Mutating a minibinder against a Chloroflexota transglutaminase family protein

The target is a transglutaminase family protein from Chloroflexota, possibly a single domain of it: MDEDMQYLKAASAVDSDAEAVRSAARRIPAGAEDLREKAKALFYFVRDEIRYNPYSSLYPLTASGTLRRGYGFCVQKAVLLAALARAVGIPARLGFADIRNHRLDPVWKRIFKGDVIVFHGFAELFLDGRWVKATPAFDLRMCRENGFLTVEFDGVHHAMFHPRDERGRPHIEYLRDHGRFADVPIEAMLGAVTAAYGPEFLECWETGVWDRYLQDSSDAEEG

The starting minibinder is: MRIILKEKIGKFLIMVVRLDSGKIMIFLFKDINGEYKLQEVVTVDEEDLDDVLREVRERVRRA

Predicted starting complex, target first:
Amino acid sequence: MDEDMQYLKAASAVDSDAEAVRSAARRIPAGAEDLREKAKALFYFVRDEIRYNPYSSLYPLTASGTLRRGYGFCVQKAVLLAALARAVGIPARLGFADIRNHRLDPVWKRIFKGDVIVFHGFAELFLDGRWVKATPAFDLRMCRENGFLTVEFDGVHHAMFHPRDERGRPHIEYLRDHGRFADVPIEAMLGAVTAAYGPEFLECWETGVWDRYLQDSSDAEEG
Amino acid sequence: MRIILKEKIGKFLIMVVRLDSGKIMIFLFKDINGEYKLQEVVTVDEEDLDDVLREVRERVRRA
């Protein structure tokens, strides 16, 4: 098999052959004339129609799961973009990097034991003979509310987080690159997360305690 | 993991969880513009839970 074939095939998290994913992949870029225009339509759908949610549980990691829920964190949104791209015949792969977030809220700095986010996930799409980075994590609403610059994708230039926000304050700094993968490297990712943030964070994240109960406030009682 | 308590007081949501390790965590969220945003996280021993929780409740009731 050609090496490029692995980036066109469905995988465990990048379940590009799931019916919901295939249906969305046909619908979203309807009217686009070429693969670059399809990629742009898919990028902005994932960026802005799938809400960024820092409380999202780790599972499900599947593209179909994220599509059904309508929200996710950086890895989940990258997985969805890669799956949609593969479904329309664009080779797509996942990239992971450690980043420093200079705008991280103090409570999250305590949880993460610093301002470094390990294993930030993004997609790469193969367009016109080259791999183009696509970072669909932060939606337009989140950017406007926080004064962040939006990540734009034209299918030519790398679409990465910005080093500064709207006011010129430091924002995202890329640190360690962990490489490229056909699917989520779950063992490596969980190992890094446990080492950086501790097993308490991982337990909360895997069980989805914030996601399940925060989104369903009907269980809350007045004191 | 097990949720011990989920309690809404005004604009605040208090959530207490027991981890498999036996550690207890208290999360405090505040409703800001229709969305809960995490404000505080405290890890406590079981013997301290009642005292710390009472203090959190009193503080949010006065806020």
């Amino acid at each position: 098999m050609d090496e490029d074939m692995q980036y066109l095939k469905a995988a465990s998290a990048v379940d590009s052959d799931a019916e919901a994913v295939r249906s969305a992949a046909r619908r979203i870029p309807a009217g686009a004339e070429d693969l670059r225009e399809k990629a742009k339509a898919l990028f902005y759908f994932v960026r802005d129609e799938i809400r960024y949610n820092p409380y999202s549980s780790l599972y499900p990691l599947t593209a179909s799961g994220t599509l059904r829920r309508g929200y996710g964190f950086c890895v989940q949104k990258a997985v969805l973009l890669a799956a949609l791209a593969r479904a329309v015949g664009i080779p797509a792969r996942l990239g992971f990097a450690d980043i420093r977030n200079h705008r991280l809220d103090p409570v999250w700095k305590r949880i993460f034991k610093g301002d470094v986010i390990v294993f930030h996930g993004f997609a790469e799409l193969f367009l016109d003979g080259r791999w183009v980075k696509a970072t669909p994590a932060f939606d337009l609403r989140m950017c406007r509310e926080n004064g962040f610059l939006t990540v734009e994708f034209d299918g030519v230039h790398h679409a990465m987080f910005h080093p500064r926000d709207e006011r010129g304050r430091p924002h995202i700094e890329y640190l360690r690159d962990h490489g490229r993968f056909a699917d989520v490297p779950i063992e490596a990712m969980l190992g890094a997360v446990t080492a950086a943030y501790g097993p308490e964070f991982l337990e909360c994240w895997e069980t989805g305690v914030w996601d399940r109960y925060l989104q369903d406030s009907s269980d809350a009682e007045e004191g | 993991m097990r949720i011990i308590l989920k309690e809404k007081i005004g604009k605040f949501l208090i959530m207490v969880v027991r981890l498999d390790s036996g550690k207890i965590m208290i999360f405090l969220f505040k409703d800001i513009n229709g969305e809960y945003k995490l404000q505080e996280v405290v890890t406590v021993d079981e013997e301290d839970l009642d005292d710390v929780l009472r203090e959190v409740r009193e503080r949010v009731r006065r806020a």

All structures and binding effects here are computed predictions, with nothing measured in a lab.

Step 1 makes L19->H and F27->Y in the binder. For this pair, predicted binding to the target is higher. L19, on strand 2, lies against target E200 and E203; histidine keeps the E200 contact and hydrogen bonds to E203, plausibly a better match for an acidic patch. On strand 3, Y27 still rests on target W210 and also reaches C204. Binder S21 and M25 pick up target E200 and F29 picks up W210, while M15 loses V209. The step can't apportion credit, and both mutations enter the template, the best design so far.

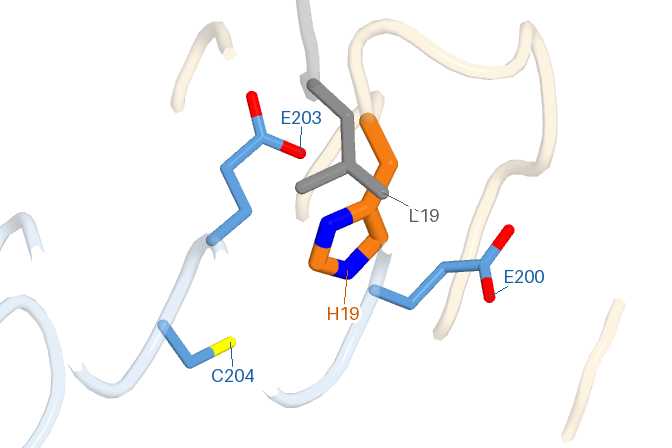
L19->H beside target E200, E203 and C204, with the old side chain gray, the new one orange and target residues blue. In every panel, a dashed line is a polar contact in that particular model; the text goes by what most predictions agree on, which may be fewer bonds.

Step 2 is E35->D, on strand 4. The computed verdict is an improvement. Either acid forms salt bridges with target R51 and R141, so the shorter aspartate may simply hold them with less flexibility to give up. Elsewhere, binder E7 gains a backbone hydrogen bond to target Y213 and L13 settles against Y213 and S217, while I3 leaves Y213. D35 is carried forward.

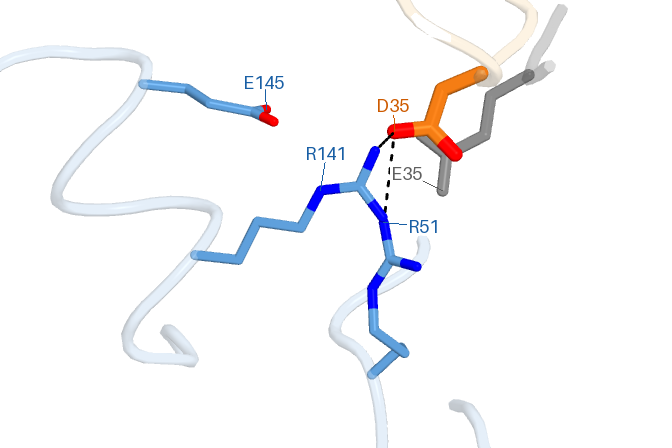
E35->D with target R51, R141 and E145.

Step 3 combines K6->W and L13->T. The model says they weaken the interface. On strand 1, tryptophan keeps the lysine's contact with target Y213, adds D216 and D219, and makes a backbone hydrogen bond with E221. On strand 2, however, threonine has no lasting contact where leucine touched Y213 and S217, and binder E7 and I14 lose their backbone hydrogen bonds to Y213. The new contacts apparently don't cover the losses, though either mutation could be responsible. Neither is kept.

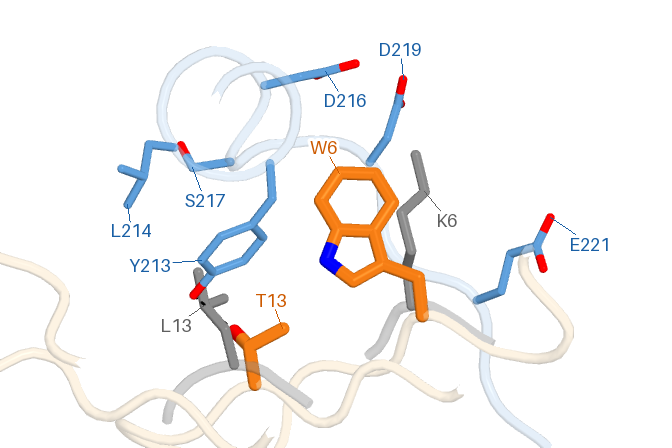
K6->W and L13->T with target Y213, L214, D216, S217, D219 and E221.

Step 4 tries D20->E and E40->Q. When these go into the template, predicted binding is greatly weakened. Binder position 20, in a loop, touches target E203 and hydrogen bonds to it through the backbone with either acid, and the like charges stay close. Position 40, on strand 4, only grazes target V107 before and after. The contacts don't explain the drop, and the template stands.

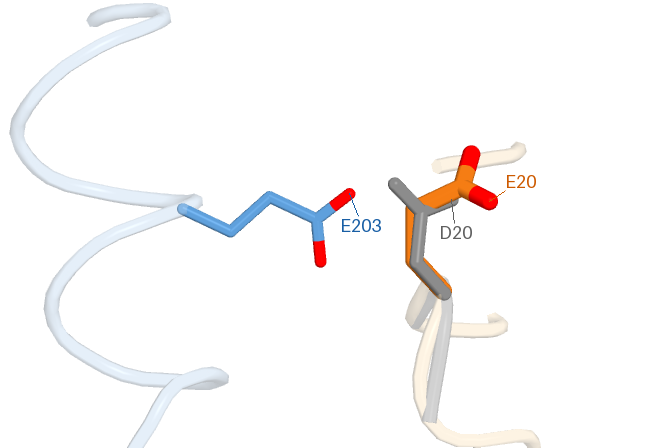
D20->E next to target E203.

Step 5 is V41->T, on strand 4. For this mutation, binding is expected to be lower. Threonine has nearly valine's shape and still touches target I111, but it puts a hydroxyl against a nonpolar side chain, which probably suits it less well. The salt bridge from binder K23 to target E200 also disappears. V41 stays.

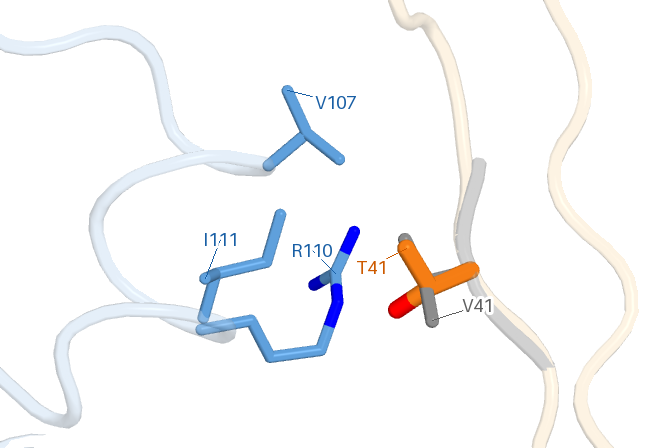
V41->T with target V107, R110 and I111.

Step 6 pairs F29->Y with Y36->W. In summary, it is a large predicted setback. In the template, F29 on strand 3 nestles against target Y55, W210 and L214, and Y36 on strand 4 meets L214 and S217. The variant can't be placed reliably on the target, so there are no new contacts to read. An added hydroxyl or a bigger ring might crowd this mostly hydrophobic surface, but that is a guess. Both are dropped.

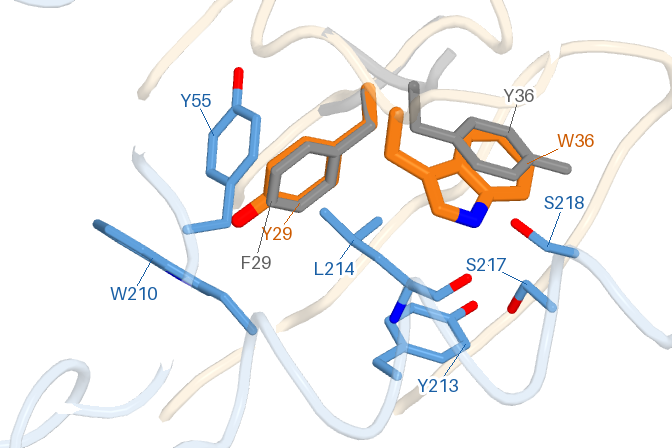
F29->Y and Y36->W, overlaid on the earlier design's pose, with target Y55, W210, Y213, L214, S217 and S218.

Step 7 makes H19->L, restoring the starting residue. The model has it weakening the interface severely. Histidine touches target E200 and hydrogen bonds to E203, whereas the leucine variant has no trustworthy bound position. Since this mutation comes alone, it shows that the histidine matters in the current template, probably because leucine offers the carboxylates no polar partner. H19 remains.

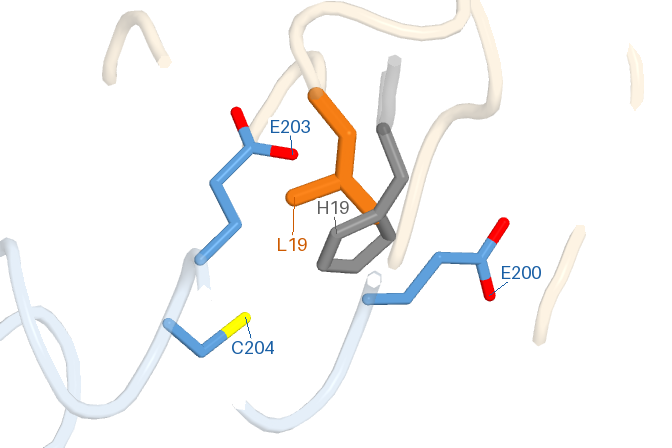
H19->L with target E200, E203 and C204.

Step 8 brings in D20->A and L38->W. With these in the template, modelled binding is much weaker. Alanine removes a like charge near target E203 and keeps the backbone hydrogen bond, but gives up the packing. On strand 4, L38 has a backbone hydrogen bond to target Y55 and sits among Y55, V107 and I111; tryptophan keeps all that and adds W108 and W210. Meanwhile binder L13, M15 and Y27 lose target S217, V209 and C204, respectively. The big ring may be levering the sheet away, though the alanine could share the blame. Neither is adopted.

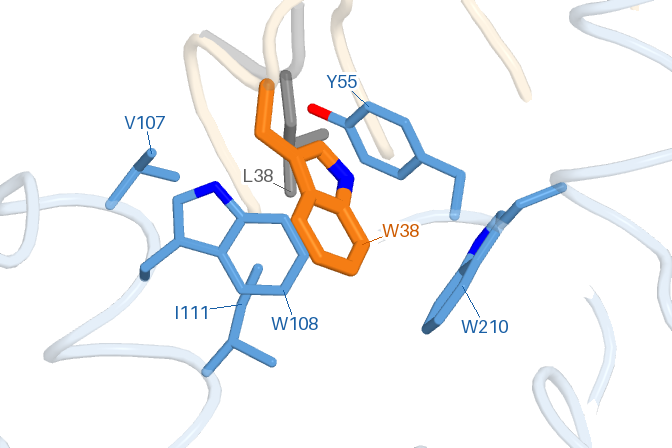
L38->W among target Y55, V107, W108, I111 and W210.

Step 9 is D31->N, on strand 3. For this swap, computed binding is higher. The aspartate has no consistent contact with the target, while asparagine hydrogen bonds to target E221. The likely reason is that an amide of about the same size sheds the negative charge and can donate a hydrogen bond to the glutamate. N31 joins the template.

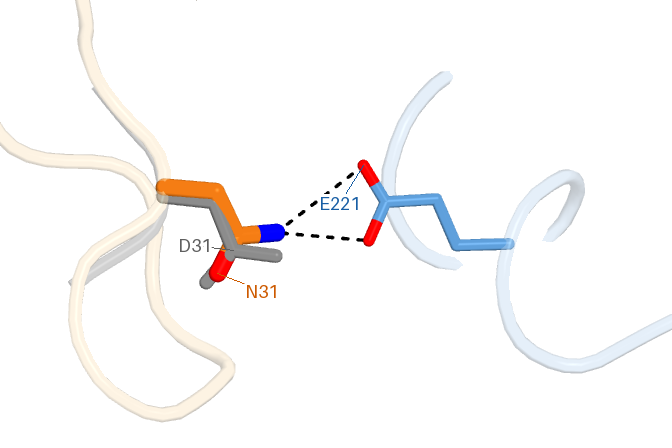
D31->N with target E221.

Step 10 is K6->V. The prediction comes out as a neutral change. Valine leans on target Y213 as lysine does, which suggests this contact doesn't need the charge. Binder I3 gains target Y213 and L38 gains W108, while E7 loses its backbone hydrogen bond to Y213 and L13 loses Y213 and S217. This edge seems able to trade contacts at little net cost, which cautions against blaming step 3 on L13 alone. The template keeps K6.

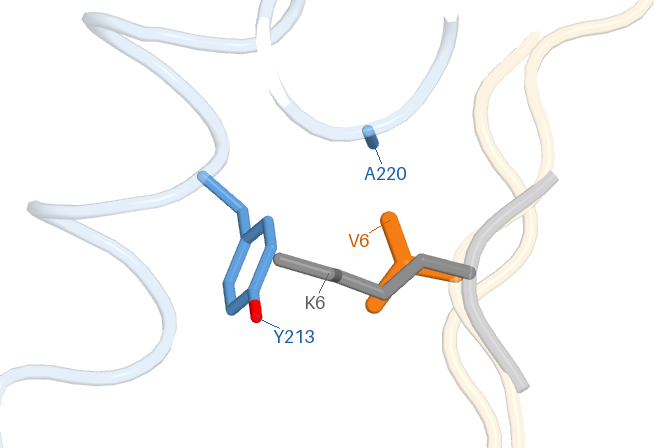
K6->V with target Y213 and A220.

Step 11 is K23->Y, on strand 3. According to the model, it weakens the interface drastically. Lysine lies along target E200 and forms a salt bridge with it; with tyrosine, no dependable pose emerges. Losing the positive charge beside an acidic patch is a reasonable explanation, although the ring's bulk could also matter. K23 is retained.

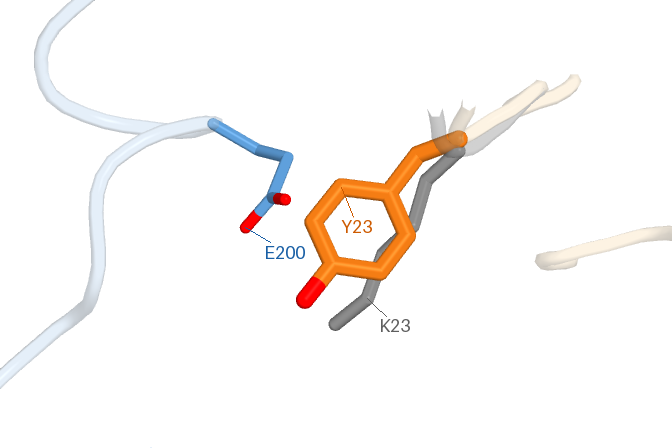
K23->Y, overlaid on the earlier design's pose, with target E200.

Step 12 makes L38->F and V41->N. When both are introduced, predicted binding falls steeply. Like the tryptophan in step 8, phenylalanine preserves leucine's contacts and adds target W108 and W210. Asparagine still meets target I111, but with a polar amide. The result fits a dislike of large rings at 38, of polar groups at 41, or both, and the pair can't separate these. The template is unchanged.

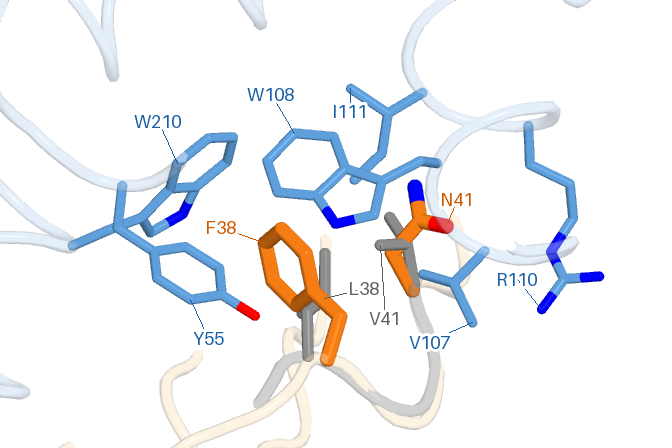
L38->F and V41->N with target Y55, V107, W108, R110, I111 and W210.

Step 13 combines H19->L and F29->Y. The modelled result is much lower binding. Leucine touches target E200 and E203 without the hydrogen bond, and tyrosine keeps Y55 and L214 but loses W210. Binder E7 and L13 let go of target Y213 and K8 loses a salt bridge with E221, while I3 gains Y213. H19->L was very costly alone, so this says little about Y29. Neither goes forward.

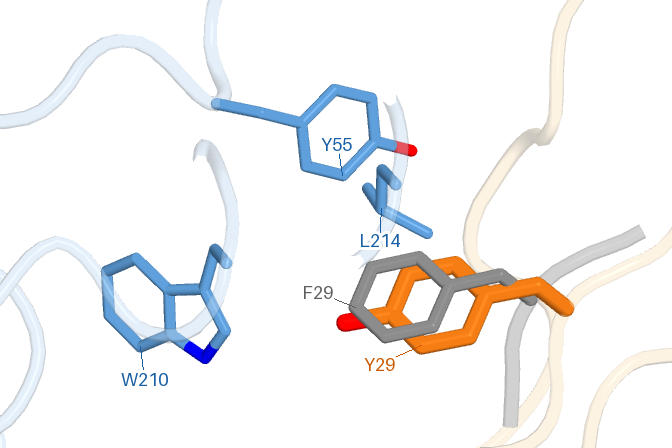
F29->Y with target Y55, W210 and L214.

Step 14 pairs E7->Q with H19->L. Summing up the prediction, it is a major setback. On strand 1, glutamine touches target E221 in place of the backbone hydrogen bond E7 made to Y213, and L19 again can't hydrogen bond to E203. Binder K6 gains hydrogen bonds to the backbone of target D216 and E221 and a contact with A220, but M1 loses packing on E203, I3 loses V209 and K8 loses its E221 salt bridge. Losing the histidine could be enough to explain this, leaving the effect of Q7 unknown. Both are discarded.

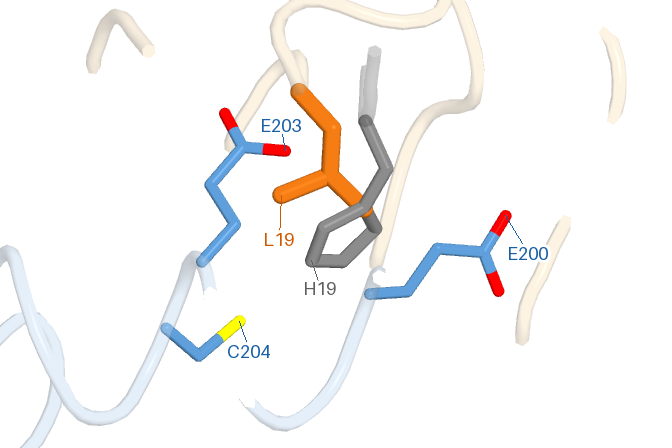
H19->L beside target E200, E203 and C204.

Step 15 makes M15->L and Y27->F. The model says they weaken the interface sharply. L15, on strand 2, touches target V209 and Y213 just as methionine does, and F27 keeps C204 and W210. Further off, binder M1, I3 and L38 gain target C204, Y213 and W108, respectively, while E7 and L13 lose Y213 and K8 loses E221. Similar reshuffling cost little in step 10, so the contacts don't account for the size of the loss. M15 and Y27 stay.

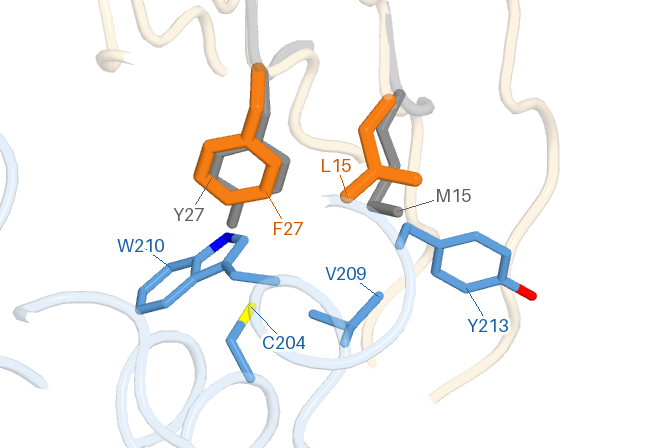
M15->L and Y27->F with target C204, V209, W210 and Y213.

The best design overall is the template from step 9, carrying L19->H, F27->Y, D31->N and E35->D. It has a confidently modelled interface and is predicted to bind far better than the start.

Its sequence is: MRIILKEKIGKFLIMVVRHDSGKIMIYLFKNINGDYKLQEVVTVDEEDLDDVLREVRERVRRA

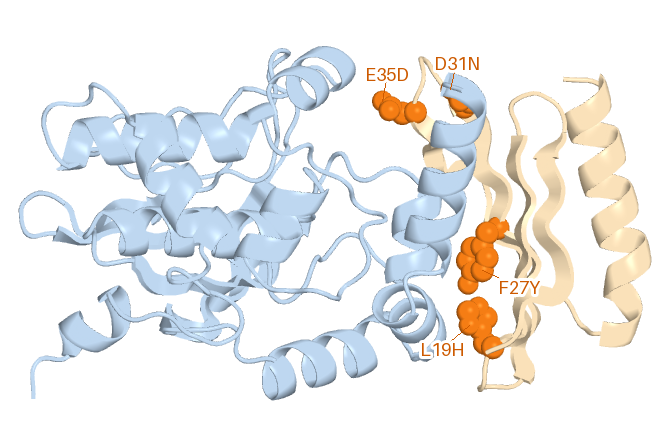
The whole final complex, with the target pale blue, the binder pale orange and the side chains that differ from the start as orange spheres.

For this target, the predictions favor matched polar partners around a hydrophobic middle. Target E200 and E203 are best met by a hydrogen-bonding histidine at binder position 19 and a positive lysine at 23. Target E221 prefers a neutral amide to an acid at 31, and target R51 and R141 prefer the short acid, aspartate, at 35. Each of those choices is backed by a single mutation.

In the middle, the favored binder has M15 on target V209 and Y213, Y27 on C204 and W210, F29 on Y55, W210 and L214, Y36 on L214 and S217, and L38 on Y55, V107 and I111. These were only changed in pairs, so their individual needs are less certain. Position 41 does best with nonpolar valine against target I111, while position 6 accepts lysine or valine.

The predictions argue against leucine at 19, tyrosine at 23, polar side chains at 41 and, more tentatively, replacing D20 or putting large aromatics at 38. Extra contacts alone are a poor guide, since the bigger rings at 6 and 38 touch more of the target in variants that are all predicted to bind worse.